Side-chain changes in a nanobody designed against a DUF6916 domain-containing protein

The target is a DUF6916 domain-containing protein from an Acidobacteriota bacterium.

Target sequence: MLDQLTIETFEPLVGTTFWLHTQDETGRRKIQLRLERAAKVMESEAAHLPRNPFSLYFLGPGSIYLEQKIYHLTQEDAFPEGLDIFLVPISKEANGYQYEAVFV

Starting nanobody, numbered sequentially along the chain: EVQLVESGGGLVQTGDSLRLSCAASGSTVSSYSVAWFRQAPGKQRELVARVTKGGSTNYADFAKVRFTISRDTAKQTVYLQMSSLRPEDTAVYYCAVYKPREVYWGQGTQVTVSS

Backbone model:
């Protein structure tokens, strides 16, 4: 399923909100992430892969740190049922925490 | 299946206004979110404005003040009203429809803003 997605699926979603669905002591939570960028991964060989690798970059709130983990994310237009994405925190920005999801 | 036809592009001068139209087949505009993107030579395609199927709008920072997206669900048409045009707005403007796991694109309409 995730291995069938391409960067072209996500490029038109840059600037839109993804909702991260999780659960804490008080019940279900939704955390707003903004898809900031989709970028091709530089590669020496992609011709033998089912797809070219790419990365997605998300910005989340500075008040909530998300550890490296698989999360369920929804996006109202393209992924209303959601998809499970492995997010890796990569930096703390002035506007919040930045995360990367690599698709290979 | 989905057919999108952009129109309204052309050559204009700095400071002019221009209205782009995106005519969509069937009940596309009432069923799905629709957006305008643009692509300048040598640059990546970027969001200009988006209207959700529920009617909410979303704008890129450069477009927030000068551009307005709107729709006419009876005509299944989405508009981009552009005002105070600048040479950096020169690009091919594309209409896009968001369907689950898939985006449909129009052919694009050229906007050229001269100084």
């Amino acid at each position: 399923m995730l291995d069938q997605l391409t960067i072209e699926t996500f490029e038109p979603l840059v600037g839109t909100t993804f909702w991260l669905h999780t659960q804490d002591e008080t019940g279900r939570r939704k955390i707003q992430l903004r898809l900031e960028r989709a970028a091709k991964v530089m590669e020496s060989e992609a011709a033998h892969l089912p797809r070219n690798p790419f990365s997605l970059y998300f910005l989340g709130p500075g008040s909530i740190y998300l550890e490296q983990k698989i999360y369920h994310l929804t996006q109202e237009d393209a992924f209303p049922e959601g998809l499970d994405i492995f997010l890796v925190p990569i930096s703390k920005e002035a506007n919040g925490y930045q995360y990367e999801a690599v698709f290979v | 299946e989905v057919q999108l036809v952009e129109s309204g592009g052309g050559l204009v001068q700095t400071g002019d206004s221009l209205r782009l139209s995106c005519a969509a087949s069937g009940s596309t505009v009432s069923s799905y979110s629709v957006a305008w993107f643009r692509q300048a030579p040598g640059k990546q395609r970027e969001l200009v404005a988006r209207v959700t199927k529920g009617g909410s709008t979303n704008y890129a920072d450069f477009a927030k003040v000068r551009f307005t997206i709107s729709r006419d669900t009876a005509k299944q048409t989405v508009y981009l009203q552009m005002s105070s045009l600048r040479p950096e707005d020169t690009a091919v403007y594309y209409c896009a429809v968001y369907k689950p796991r898939e985006v449909y694109w129009g052919q694009g309409t050229q906007v050229t803003v001269s100084s």

All structures and statements about binding here come from computation, not from experiment.

The first design applies S33K/P100L to CDR1 and CDR3 of the starting nanobody, which has no reliable pose and thus no assignable contacts. The pair is predicted to weaken binding. The pose remains uncertain, leaving no structural explanation, and the starting sequence stays the parent.

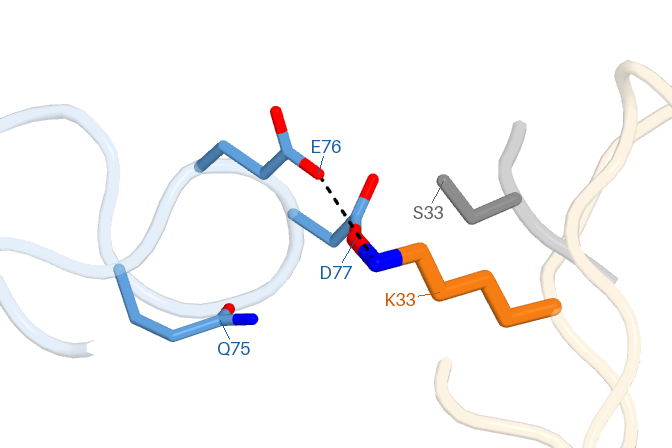
S33K near target Gln75, Glu76 and Asp77; close-ups show old side chains in gray, new ones in orange and target residues in blue. Each close-up shows one of several predicted models, with close polar atoms joined by dashes; the text counts only contacts that most of the models share.

K99A/R101W replaces two basic CDR3 residues, again without known contacts. This design is predicted to strengthen binding and becomes the parent. A defined pose emerges, in which Trp101 lies against target Met1, Leu5 and Phe79 and forms a main-chain hydrogen bond with Ala78, while Ala99 grazes target Asp77 and Ala78. The indole probably suits this nonpolar patch better than a charged arginine, although the two changes are not separated.

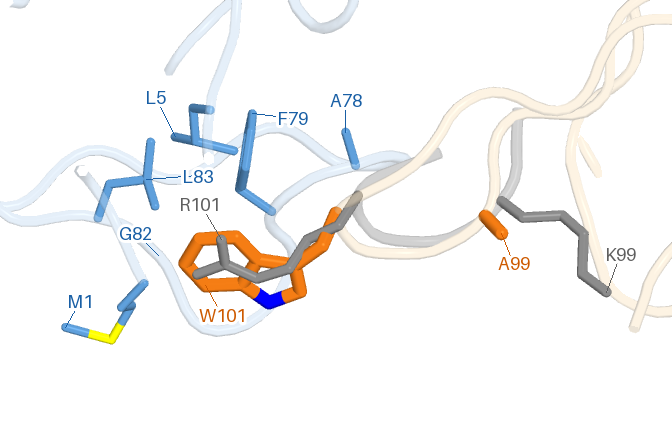
R101W and K99A with target Met1, Leu5, Ala78 and Phe79.

T57I/A99G changes Thr57 in CDR2, which has no lasting contact, and Ala99, which lightly touches target Asp77 and Ala78. Predicted binding weakens sharply, and the pose is no longer reliable. Glycine may loosen the loop that presents Trp101, but Ile57 could also contribute.

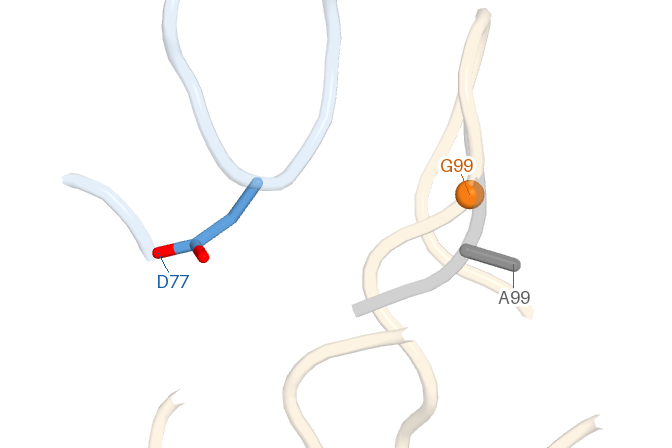
A99G beside target Asp77.

In CDR2, R50Q/T52S alters Arg50, which hydrogen-bonds to the backbone of target Pro12, and Thr52, which brushes target Glu76. The result is a large predicted loss of binding. No clear pose survives, perhaps because glutamine lacks the reach and charge of arginine.

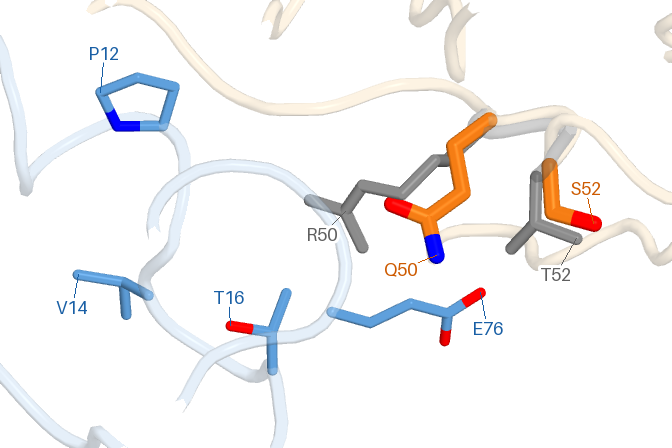
R50Q and T52S with target Pro12, Val14, Thr16 and Glu76.

Y98R/V103A changes two CDR3 residues that rest on target Pro12. Tyr98 also hydrogen-bonds to that proline's backbone and contacts target Leu13 and Asp77. Binding is predicted to be much weaker, and the nanobody cannot be placed with confidence. Aromatic rings stack well on proline, so losing the ring while shortening the valine plausibly strips away much of the packing.

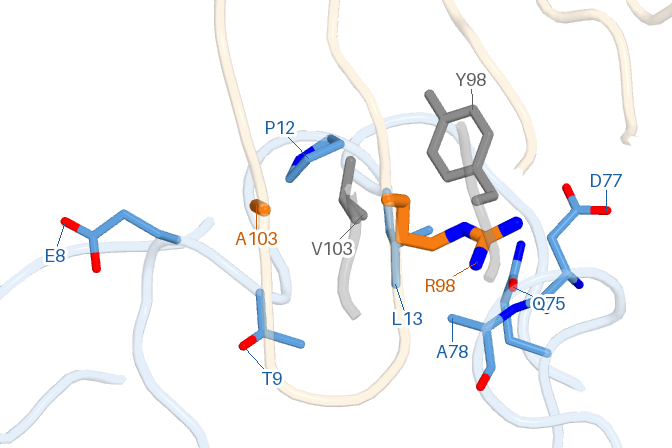
Y98R and V103A with target Pro12, Leu13 and Asp77.

R50Q/V103F again replaces Arg50, with its hydrogen bond to target Pro12, and enlarges Val103, which touches the same proline. This combination is predicted to weaken binding greatly, leaving the pose unresolved. Phenylalanine may crowd the site, but the recurrence of R50Q also casts suspicion on the loss of arginine.

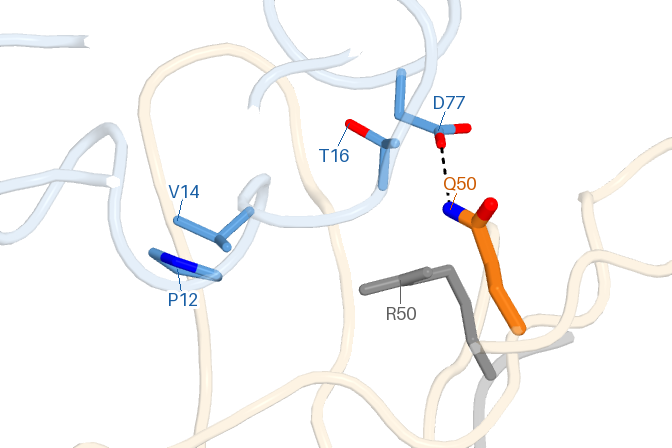
R50Q with target Pro12, Val14, Thr16 and Asp77.

R50I/Y98W exchanges two residues that hydrogen-bond to the backbone of target Pro12. A steep drop in predicted binding follows, without a dependable pose. Isoleucine has no side-chain donor, and tryptophan, though aromatic, is bulkier than tyrosine and positions its donor differently. Either mismatch could be responsible.

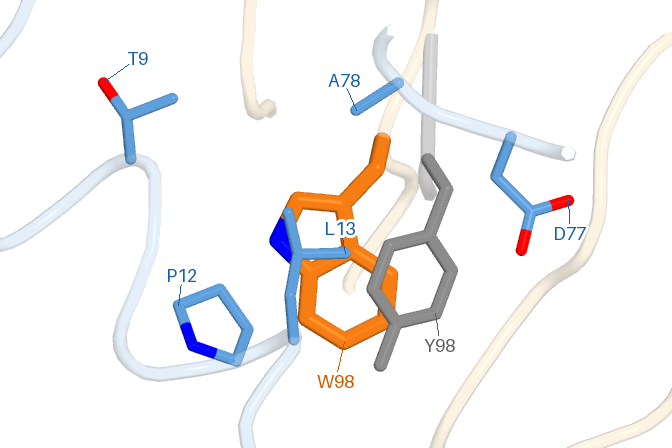
Y98W with target Pro12, Leu13 and Asp77.

Y98Q/P100S removes the Tyr98 ring from target Pro12, Leu13 and Asp77, and the Pro100 ring from target Pro80. The design is predicted to bind far more weakly and has no settled pose. Both replacements are polar and more flexible, which probably costs nonpolar contact and loop rigidity.

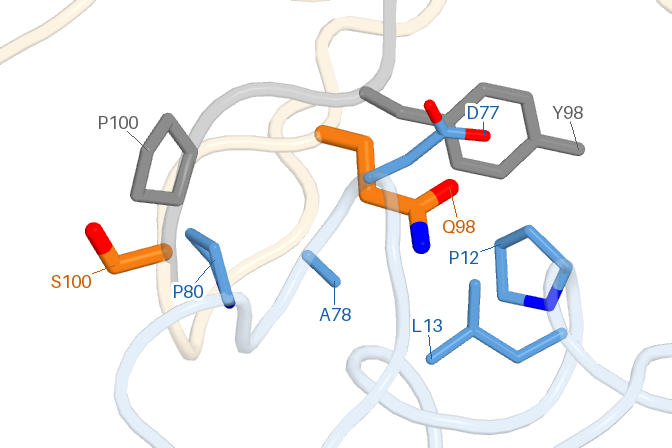
Y98Q and P100S with target Pro12, Leu13, Asp77 and Pro80.

S33T/W101R adds a methyl group to Ser33, which hydrogen-bonds to target Asp77, and restores arginine where Trp101 meets target Met1, Leu5 and Phe79. Predicted binding falls markedly, and the pose is lost. This fits a need for tryptophan on the nonpolar patch, though threonine may also disturb the hydrogen bond.

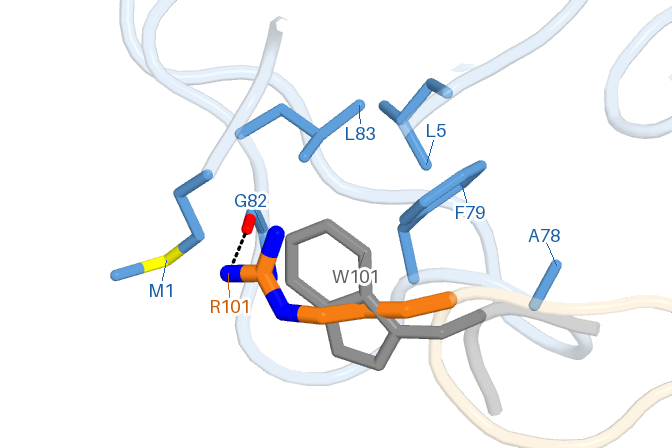
W101R with target Met1, Leu5, Ala78 and Phe79.

S31N/V103T changes Ser31 in CDR1, which makes no persistent contact, and Val103, which leans on target Pro12. Together they are predicted to strengthen binding, and both are carried into the new parent. Thr103 keeps the proline contact, and Asn31 stays off the interface. Threonine preserves the branched shape of valine and may suit a partly exposed site, but the contacts do not explain the gain.

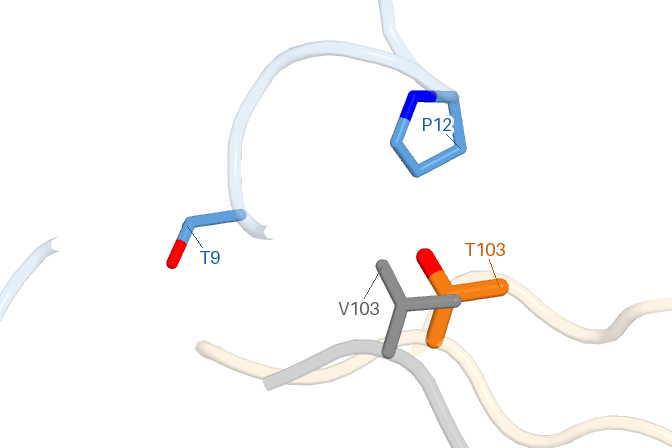
V103T with target Thr9 and Pro12.

V29I/Y32K alters two CDR1 residues, neither in steady contact with the target. Stronger binding is predicted, making this design the parent. Ile29 and Lys32 also lack steady contacts, but Lys53 in CDR2 gains a hydrogen bond to the backbone of target Glu76. The effect may be indirect, through repositioning of neighboring loops or added positive charge facing an acidic region.

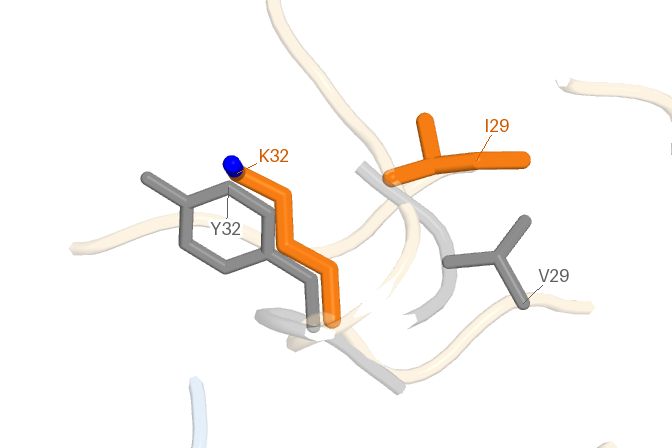
V29I and Y32K, with no target residue near enough to draw.

S33R/R50L replaces Ser33, the hydrogen-bond partner of target Asp77, and Arg50, which in this parent lies against target Thr16. The pair is predicted to weaken binding severely, and no trustworthy pose remains. Arginine could complement aspartate in charge but may be too large for the serine's place, while leucine gives up the length and polarity of Arg50.

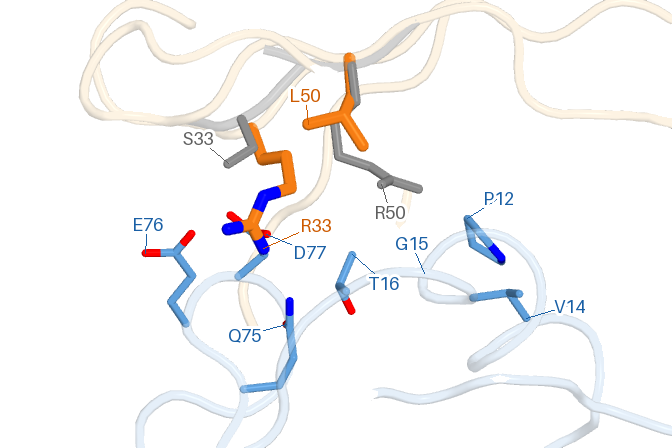
S33R and R50L with target Pro12, Thr16, Glu76 and Asp77.

G54S/N58E changes two CDR2 residues with no stable target contacts. Predicted binding is essentially unchanged, and the parent is retained. Ser54 and Glu58 likewise stay clear of the target, which probably explains why they are tolerated.

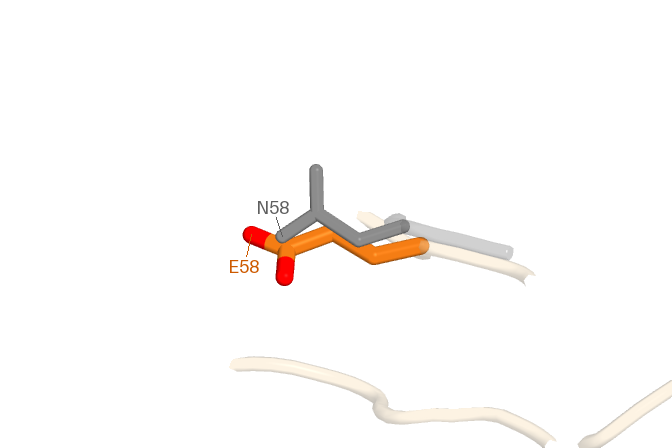
N58E, with no target residue near enough to draw.

A99K/W101G returns lysine to position 99, where alanine skims target Asp77 and Ala78, and removes the Trp101 side chain from target Leu5 and Phe79. Much weaker binding is predicted, with an indeterminate pose. Glycine could still make the main-chain hydrogen bond to target Ala78 but cannot cover the nonpolar patch, and lysine may crowd the loop.

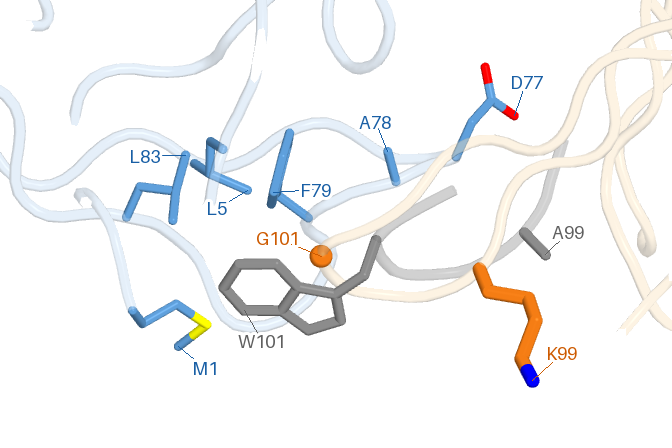
W101G and A99K with target Leu5, Asp77, Ala78 and Phe79.

S33E/T103I changes Ser33, bonded to target Asp77, and Thr103, in contact with target Pro12. The design suffers a large loss in predicted binding and has no credible pose. Glutamate would be expected to repel the aspartate, although the extra bulk of isoleucine cannot be excluded as a cause.

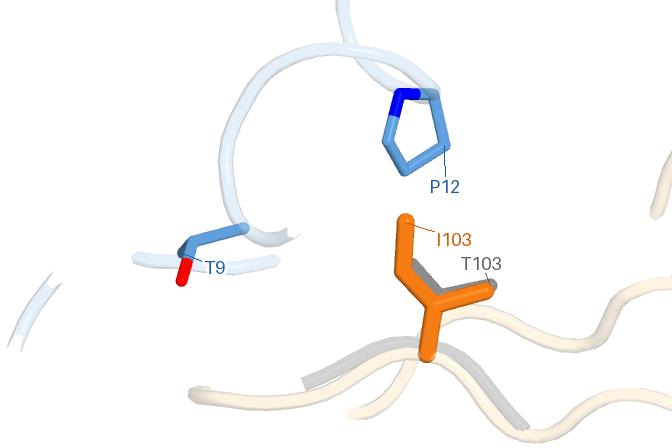
T103I with target Thr9 and Pro12.

S33P/P100M replaces the Ser33 hydroxyl that engages target Asp77 and the Pro100 ring that meets target Pro80. These changes are predicted to weaken binding substantially, and the pose becomes uncertain. Proline at 33 cannot donate a hydrogen bond, and methionine at 100 may leave CDR3 too flexible.

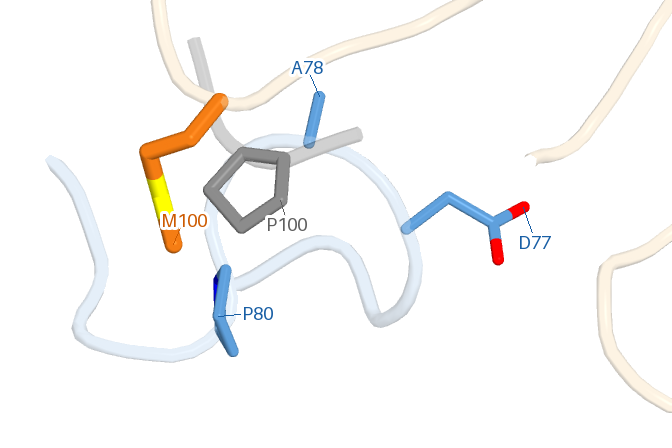
P100M with target Asp77, Ala78 and Pro80.

The best design overall carries V29I/S31N/Y32K/K99A/R101W/V103T. It is predicted to bind far more strongly than the starting nanobody, with moderate confidence in the modelled interface.

Final nanobody: EVQLVESGGGLVQTGDSLRLSCAASGSTISNKSVAWFRQAPGKQRELVARVTKGGSTNYADFAKVRFTISRDTAKQTVYLQMSSLRPEDTAVYYCAVYAPWETYWGQGTQVTVSS

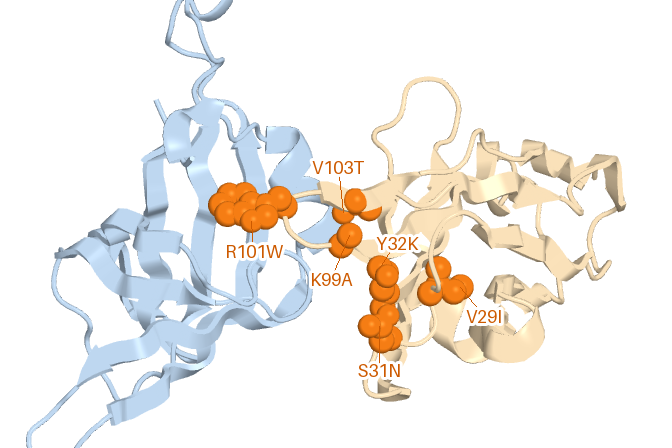
The final complex, with the target in pale blue, the nanobody in pale orange and side chains that differ from the start as orange spheres.

The predictions favor a binder that surrounds target Pro12 and covers the nonpolar patch at target Leu5 and Phe79. Around the proline, they favor Tyr98, which combines a ring with a hydrogen bond, a small branched residue such as threonine at 103, and the framework aromatics Phe37 and Trp105, which were never varied. On the patch, they favor the large indole of Trp101, supported by a compact Ala99 and by Pro100 against target Pro80. The polar contacts call for a small hydroxyl at Ser33 facing target Asp77, and long basic side chains at Arg50 and Lys53, reaching target Thr16 and Glu76 respectively.

Every design that replaces Ser33, Arg50, Tyr98 or Pro100 is predicted to bind more weakly, as are those that remove Trp101, put glycine or lysine at 99, or enlarge residue 103. Such changes are best avoided, with the caveat that all were made in pairs, so individual contributions remain inferred. The predictions leave more freedom at binder positions 29, 31, 32, 54 and 58, which lie outside the contact surface.